# Two Helices Against a SLOG Protein: What Each Edit Did at the Interface

The target is a SLOG family protein from Ruminococcus, or possibly one domain of it. The binder is a 91-residue miniprotein.

Target sequence: MRIAIVGSRNLTVSMETLEKVLPWYTDEILSGGARGIDSCAKQYAKMKNMKYIEYLPEYEKYGRSAPLVRNIKLIVDSPMVYAFWDGKSRGTKYVISNCRKMGIPCKVFLLIDDDYTEVTPLD

Starting binder sequence: ESVEEQLERLFEEFKAKMKEVFAEIPDEDELEDAVFELMQDFFIALIMVAKRNAEENGLSEDEFSYTFDEAEDFFVKFVAVYDELERKRRQ

Structure prediction before any mutation:
């Protein structure tokens, strides 16, 4: 199964946590190619020898909207999204809300006291 | 109504919304937030038309890809609308 991993540029997630929360049948990781959570997703995919695809912003085509377009394209191509969020990042908040708008399953992991806890997305 | 006609109707609706946002919001930070949200809502609306059309008609991946490209073309036009409004505001 293909899984998108998204999250804040200022957060990290351990390989142990990713191993624990991701489905055993995961065989492909999608990310936005940024720092933070995206870098952890890349490291995890490499460690597990999984297929890994980065969705990079196309600034020449979309200008300042390139990150927005990239995030939506990532979501559209993903049957499931795993979001790692500090509860504050606007970029991650928008991904979570856009998943809801598009009917894409999204699991949200909120950082509480250095640990990620799965939460039920609210409106 | 064809998919292209649906996409064009959305474009005209959102173009009108973008003009209203520029006319009604004087604060630059508030304007930036409203524009960003409108850009997201428009692109999502375009993609949902493409997805709904693919689901209702059992389109192949190639046919869906073509409709998706059409949706992207309308989004590029919308970015151009935004760029022109931004340019005028700076004058």
């Amino acid at each position: 199964m293909r899984i998108a991993i998204v999250g804040s540029r200022n957060l990290t997630v351990s390989m142990e946590t990713l191993e624990k929360v991701l489905p055993w049948y995961t065989d492909e990781i999608l990310s936005g190619g940024a720092r933070g959570i995206d870098s952890c997703a890349k490291q995890y995919a490499k460690m597990k020898n999984m297929k890994y695809i980065e969705y990079l912003p196309e600034y020449e085509k979309y200008g300042r909207s390139a990150p927005l377009v990239r995030n939506i394209k990532l979501i559209v191509d993903s049957p499931m999204v795993y979001a790692f969020w500090d509860g504050k990042s606007r970029g991650t908040k928008y991904v979570i809300s856009n998943c809801r708008k598009m009917g894409i399953p999204c699991k949200v992991f909120l950082l509480i006291d250095d640990d990620y806890t799965e939460v039920t997305p609210l409106d | 109504e064809s998919v292209e006609e649906q996409l064009e109707r959305l474009f005209e609706e959102f173009k009108a919304k973008m003009k209203e946002v520029f006319a009604e919001i004087p604060d630059e930070d508030e304007l930036e937030d409203a524009v960003f949200e409108l850009m997201q809502d428009f692109f999502i609306a375009l993609i949902m038309v493409a997805k709904r059309n693919a689901e209702e008609n059992g389109l192949s991946e190639d046919e869906f890809s073509y409709t998706f490209d059409e949706a992207e073309d309308f989004f590029v036009k919308f970015v151009a609308v935004y760029d022109e409004l931004e340019r005028k505001r700076r004058q």

Everything said here about structure and binding is what a computational model predicts; none of it was observed in an experiment.

## The site

The target offered two helices. One ran from Lys61 to Asp77, with Leu68, Val69, Ile72 and Val76 as its greasy surface and Lys61 and Lys73 as its charges. The other carried Arg90, Tyr94, Asn98, Lys101 and Met102.

The binder answered with its helices 2 and 3. On helix 2, Phe36, Phe43, Ile44 and Met48 covered nonpolar surface, Gln40 hydrogen-bonded to the target's Asn98, and Asp33 and Asp41 paired with Arg90 and Lys101. On helix 3, Phe68, Phe75 and Val76 lay against the first target helix, Glu72 paired with Lys61 and Lys73, and Tyr82 and Glu86 met Arg64.

Each design below was compared with the reference, meaning the best design so far. Try to guess each outcome before reading on.

## D33A and F36Q

We begin at the start of helix 2. D33A removed the acid that paired with the target's Arg90. F36Q replaced an aromatic ring resting against the target's Leu68 and Tyr94.

Together, D33A and F36Q were predicted to render the binder about as potent as the reference, which stayed as it was. Ala33 touched nothing on the target, and Gln36 kept Tyr94 but lost Leu68. Perhaps neither lost contact was worth much in this setting, though a pair of edits can also hide opposing effects.

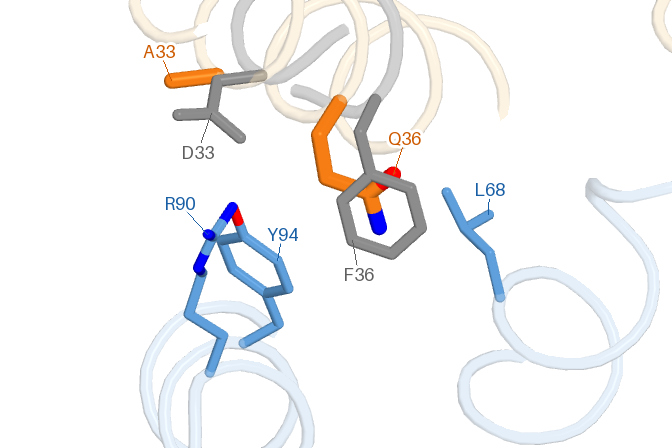
Close-up of D33A and F36Q, with the old side chains in gray, the new ones in orange and the target's Leu68, Arg90 and Tyr94 in blue. Here and below, any dashes link polar atoms that lie close in one sampled model; the text follows the consensus of the predictions, so the two can differ.

## M39K and F64Y

M39K put a positive charge on helix 2, where Met39 had only grazed the target's Ser65 and Leu68. F64Y added a hydroxyl to a helix 3 ring that did not reach the target.

With both edits applied, binding was predicted to go up, and by a large margin. Lys39 and Tyr64 became part of the reference. Yet Lys39 made only the same light contact, Tyr64 still made none, and the binder's Tyr82 and Glu86 let go of the target's Arg64. The contacts do not explain the gain, nor do they say which edit earned it.

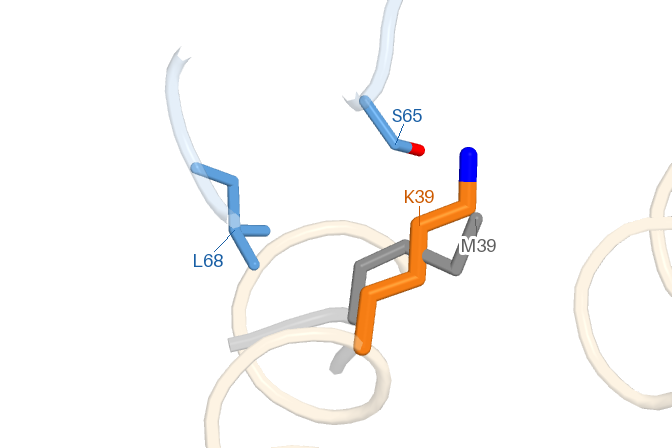
Close-up of M39K beside the target's Ser65 and Leu68.

## F36Y and Q40R

Phe36 lay against the target's Leu68 and Tyr94. Gln40, one turn along, touched the same two residues and hydrogen-bonded to Asn98. F36Y added a hydroxyl; Q40R brought in a long, positive side chain.

In simulations of the complex, this variant was predicted to bind far less favorably than the reference, so neither edit was kept. The contact list had not emptied: Tyr36 held its old partners and gained a hydrogen bond to Asn98, while Arg40 also bonded to Asn98. But Arg40 now sat near the target's Lys101, and repulsion between the two positive charges is a likely part of the cost.

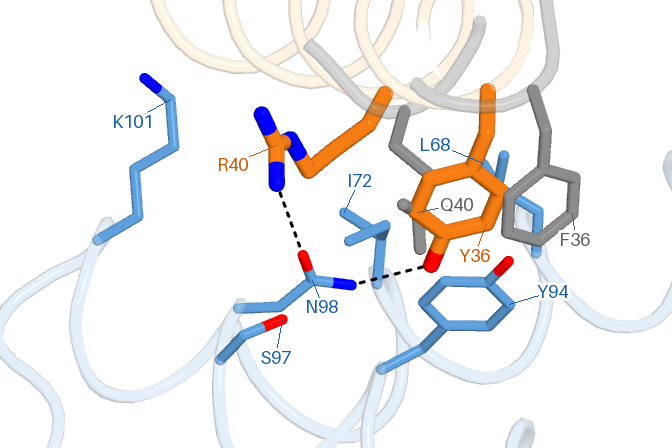
Close-up of F36Y and Q40R near the target's Leu68, Tyr94, Asn98 and Lys101.

## D33N, F36W, E37F and I44Y

This design changed four residues of helix 2. Asp33 paired with the target's Arg90, and Glu37 with Lys101. Phe36 covered Leu68 and Tyr94, and Ile44 sat against Ile72, Asn98 and Met102. The newcomers were Asn33, Trp36, Phe37 and Tyr44.

The four edits were predicted to render the binder much less potent than the reference, and they were dropped. The model could not settle on a placement for the variant, so there are no new contacts to read. One plausible factor is the loss of Glu37's negative charge, which had faced the target's Lys101, but the edits cannot be separated.

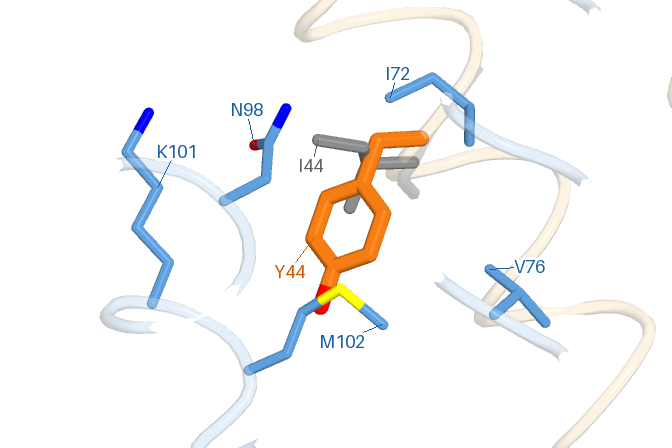
Close-up of I44Y around the target's Ile72, Asn98, Lys101 and Met102.

## I47A and E86Q

Ile47, on helix 2, rested on the target's Val76. Glu86, near the end of helix 3, no longer touched the target. I47A cut a branched side chain down to a methyl group, and E86Q removed a negative charge.

With these edits in place, binding was predicted to go up, a plain improvement, and both were carried forward. Ala47 only skimmed the target's Ile72 and Val76, and Asp33 lost its salt bridge to Arg90. In exchange, the binder's Phe68 now reached Val76. The smaller Ala47 may have left room for that ring, though E86Q could have contributed too.

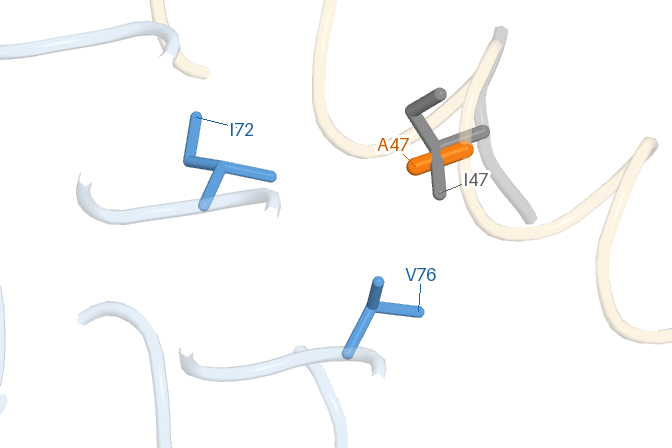
Close-up of I47A beside the target's Ile72 and Val76.

## Q40L and I44L

Both edits fell on the face of helix 2 that meets the second target helix. Gln40 touched Leu68 and Tyr94 and hydrogen-bonded to Asn98; Ile44 lay among Ile72, Asn98, Lys101 and Met102. Each became leucine.

In simulations with the target, the double variant was predicted to bind far less favorably than the reference, which was left unchanged. No trustworthy placement emerged, so new contacts cannot be described. Leucine's side chain cannot form the hydrogen bond that Gln40 gave the target's Asn98, which may be part of the reason.

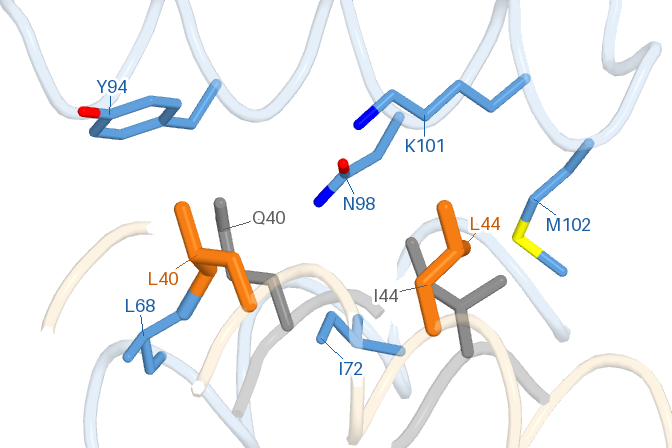
Close-up of Q40L and I44L near the target's Leu68, Ile72, Asn98 and Met102.

## A47V and E72K

A47V restored some bulk beside the target's Ile72 and Val76, which Ala47 only brushed. E72K reversed a charge on helix 3, where Glu72 paired with the target's Lys61 and Lys73 and hydrogen-bonded to Tyr62.

The pair was predicted to render the binder less potent than the reference, and was not kept. Val47 made only light contacts, now including Met102. Lys72 still lay against Tyr62, but both salt bridges were gone and it sat near Lys61. Swapping attraction for repulsion there is the likeliest cost, though A47V may have added to it.

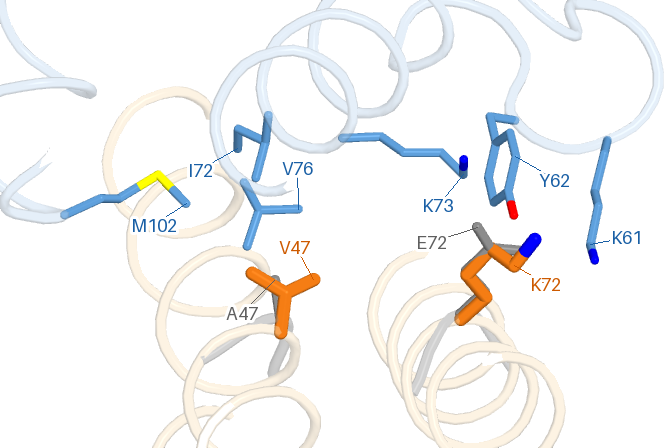
Close-up of A47V and E72K around the target's Lys61, Tyr62, Lys73 and Val76.

## E70L

E70L was a single edit on helix 3, replacing an acid that did not touch the target with a greasy leucine.

With E70L applied, binding was predicted to go up, again a plain improvement, and Leu70 joined the reference. Leu70 did not touch the target either, and the binder's Val76 lost its contact with Lys61. The credit belongs to this edit alone, but the contacts do not show how it helped.

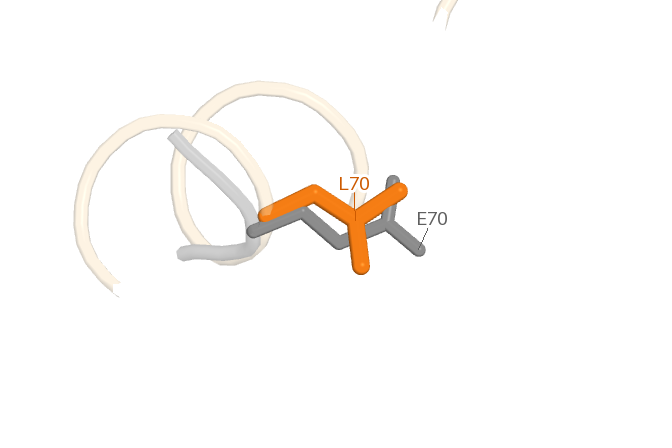
Close-up of E70L, with no target residue near enough to be drawn.

## F68L

Phe68, on helix 3, lay against the target's Lys73 and Val76. F68L kept the side chain nonpolar but gave up the aromatic ring.

In simulations of the complex, the F68L variant was predicted to bind less favorably than the reference, so Phe68 stayed. Leu68 only grazed Lys73 and lost Val76, while the binder's Glu72 drifted near the target's Glu58, another acid. The smaller side chain probably covered too little of the target.

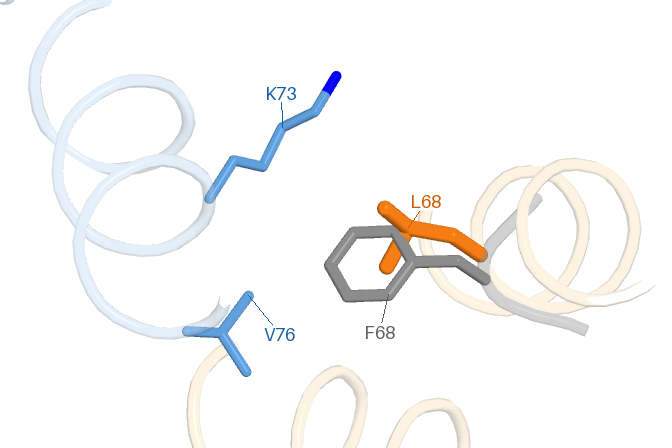
Close-up of F68L beside the target's Lys73 and Val76.

## F36W, F43W, K51P and F68I

Phe36 touched the target's Leu68 and Tyr94; Phe43 covered Val69, Ile72 and Lys73; Lys51 lay along Val76; and Phe68 met Lys73 and Val76. This design widened the first two to tryptophan, put proline at 51 and isoleucine at 68.

Together the edits were predicted to render the binder far less potent than the reference, and none was retained. The model gave no dependable placement. Proline tends to break helices, and position 51 lies within helix 2, so K51P is a reasonable suspect, but only a suspect among four.

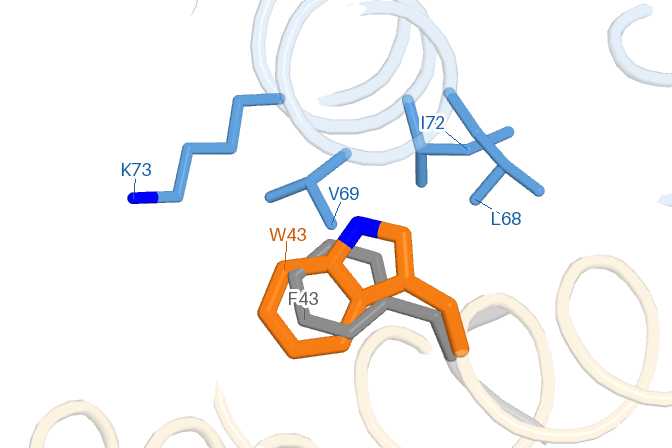
Close-up of F43W near the target's Leu68, Val69, Ile72 and Lys73.

## Y66R

Tyr66 sat on helix 3 without touching the target. Y66R replaced its ring with a long, positive side chain.

With Y66R applied, binding was predicted to stay about flat, and the reference kept Tyr66. Arg66 did not touch the target either, although the binder's Val76 regained Lys61. A position that makes no contact with the target may simply tolerate such a swap.

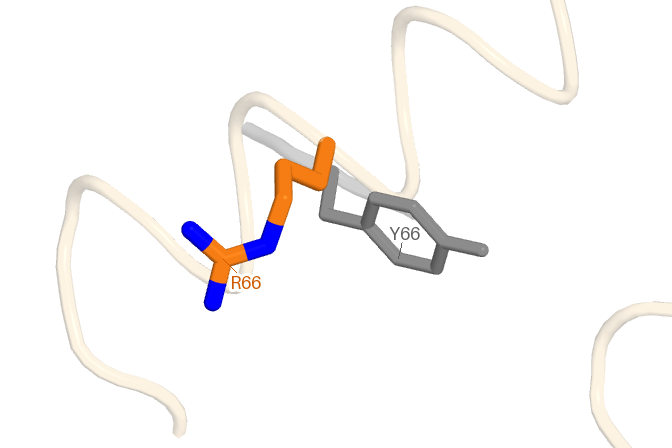
Close-up of Y66R, with no target residue near enough to be drawn.

## F36V, A47F, Y64W and E72D

F36V trimmed the ring against the target's Leu68 and Tyr94. A47F put a large ring where Ala47 skimmed Ile72 and Val76. Y64W enlarged a residue grazing Val76 and Asp77. E72D shortened the acid that paired with Lys61 and Lys73 and bonded to Tyr62.

In simulations, this variant was predicted to bind far less favorably than the reference, and all four edits were set aside. Val36 lost Leu68, and Asp72 kept Lys61 and Tyr62 but lost Lys73. Phe47 gained Val76, while the binder's Phe68 lost both its partners. Phe47 may have crowded Phe68 out, but the edits cannot be untangled.

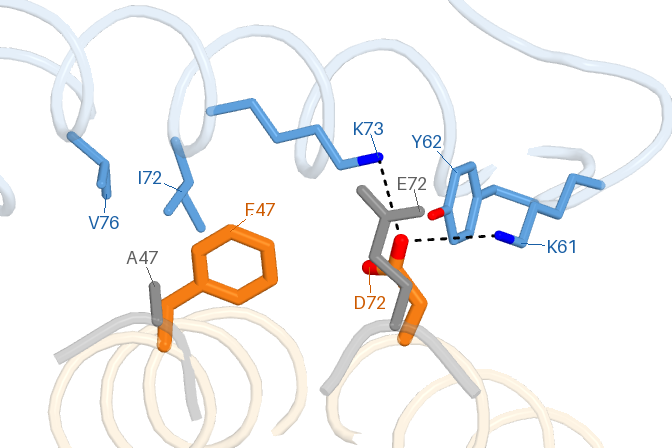
Close-up of A47F and E72D near the target's Lys61, Tyr62, Lys73 and Val76.

## F68V

Back to Phe68, still against the target's Lys73 and Val76. F68V, a single edit, left a short, branched side chain.

F68V was predicted to render the binder far less potent than the reference, so Phe68 stayed again. Val68 reached nothing on the target. Asp33 recovered its salt bridge to Arg90, but the binder's Met48 lost Met102 and Lys51 lost Val76. Valine was probably too small to fill the space.

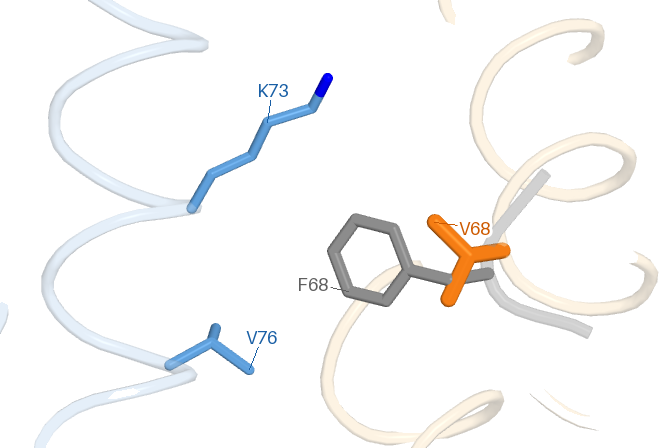
Close-up of F68V beside the target's Lys73 and Val76.

## F43Y and F75E

Phe43 covered the target's Val69, Ile72 and Lys73. Phe75, on helix 3, covered Tyr62, Ser65 and Val69. F43Y added a hydroxyl, and F75E replaced a ring with an acid.

With both edits applied, binding was predicted to go down sharply, and the reference stood. Tyr43 shifted to Tyr62, Leu68 and Val69, losing Ile72 and Lys73. Glu75 hydrogen-bonded to Ser65 but lost Val69. Burying a charge in a largely nonpolar patch is a likely cost, though F43Y may share the blame.

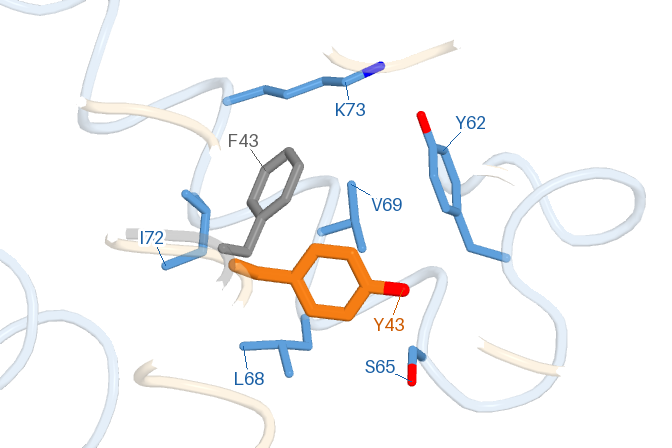
Close-up of F43Y near the target's Tyr62, Leu68, Val69 and Ile72.

## I44P and F68W

Ile44 touched the target's Ile72, Asn98, Lys101 and Met102, and Phe68 touched Lys73 and Val76. I44P put a proline within helix 2; F68W enlarged the ring on helix 3.

In simulations with the target, the pair was predicted to bind less favorably than the reference and was not adopted. Pro44 kept only Ile72 and Met102, and Trp68 kept only Val76. The backbone of Gln40 gained a hydrogen bond to Lys101, which did not make up the difference. Proline's poor fit in a helix may have contributed.

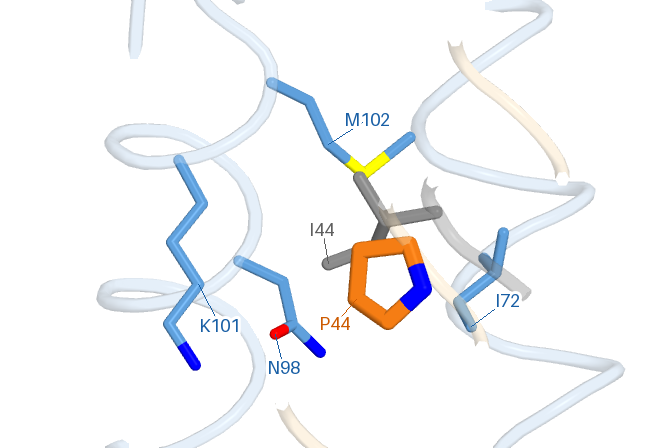
Close-up of I44P near the target's Ile72, Asn98, Lys101 and Met102.

## I44K and K51M

I44K put a positive charge where Ile44 met Ile72, Asn98, Lys101 and Met102 of the target. K51M removed one from the side chain lying along Val76.

The two edits were predicted to render the binder much less potent than the reference, and neither was kept. The variant had no reliable placement of its own. Since Ile44 had sat beside the target's Lys101, a lysine there would probably meet repulsion.

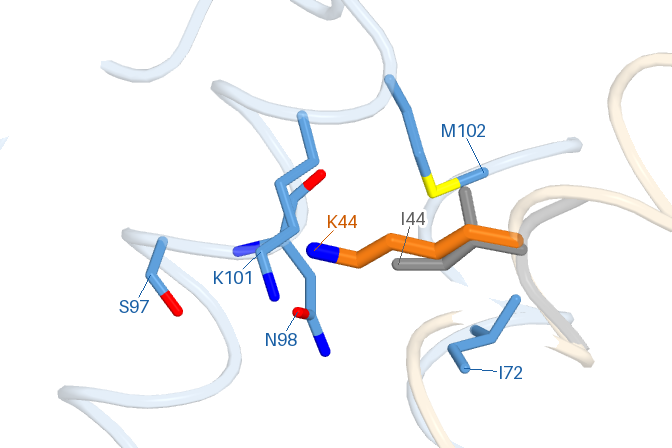
Close-up of I44K, laid onto the earlier design's pose, near the target's Ile72, Asn98, Lys101 and Met102.

## E8N, Q40N, A45Q and V79L

Two of these edits, E8N on helix 1 and A45Q on helix 2, replaced residues that did not touch the target. Q40N shortened the side chain that met Leu68 and hydrogen-bonded to Asn98. V79L lengthened a helix 3 residue grazing Ser65.

With all four applied, binding was predicted to go up, a plain improvement, and all four were carried forward. Asn40 kept the hydrogen bond but lost Leu68. Leu79 now covered Tyr62 and Ser65, and the binder's Glu37 gained contact with Tyr94, including a hydrogen bond. Leu79's extra nonpolar surface may have helped, but no single edit can claim the result.

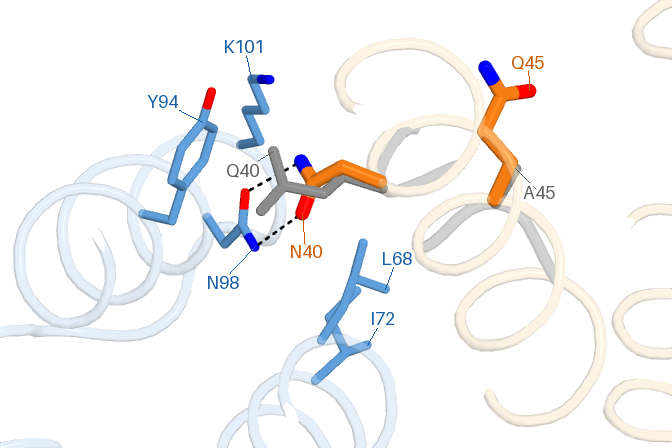
Close-up of Q40N and A45Q near the target's Leu68, Tyr94, Asn98 and Lys101.

## The final design

That last design was the best overall, predicted to bind far better than the start. It carried E8N, M39K, Q40N, A45Q, I47A, F64Y, E70L, V79L and E86Q.

Final binder sequence: ESVEEQLNRLFEEFKAKMKEVFAEIPDEDELEDAVFELKNDFFIQLAMVAKRNAEENGLSEDEYSYTFDLAEDFFVKFLAVYDELQRKRRQ

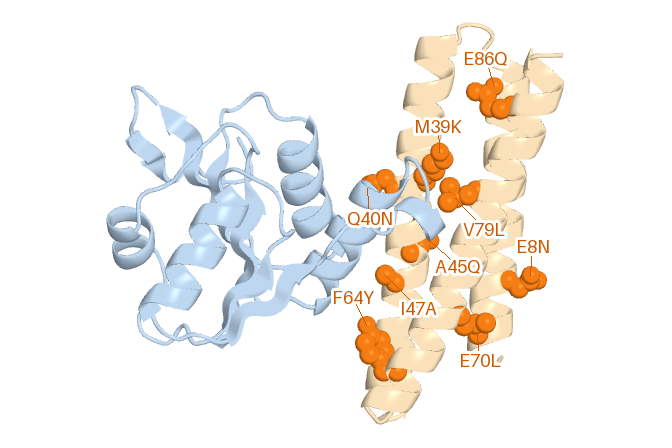
The whole final complex, with the target in pale blue, the binder in pale orange and the side chains that differ from the start as orange spheres.

## What this target wants from a binder

The predictions favored nonpolar side chains against the first target helix. Position 68 gave the clearest lesson: it wanted phenylalanine, since leucine alone was worse and valine alone much worse. Phenylalanine at 43 and 75 and isoleucine at 44 also held, though their replacements were only tried alongside other edits. Leucine at 79 looked promising with the same doubt, and alanine at 47 was kept while bulkier valine and phenylalanine appeared only in losing combinations.

Phenylalanine at 36 survived every challenge, but its swap to glutamine, made with D33A, cost little. The Asp33 salt bridge likewise seemed dispensable.

Polar partners mattered by place. Position 40 favored a short, neutral side chain that could hydrogen-bond to the target's Asn98. Position 72 favored glutamate facing Lys61 and Lys73, and acids at 37 and 41 suited the basic, polar second helix, although Asp41 was never tested.

What to avoid, as far as mixed edits allow: positive charge beside the target's Lys61 or Lys101, an acid at 75, and proline within helix 2. And leave room for surprise: Leu70 was predicted to help without touching the target at all.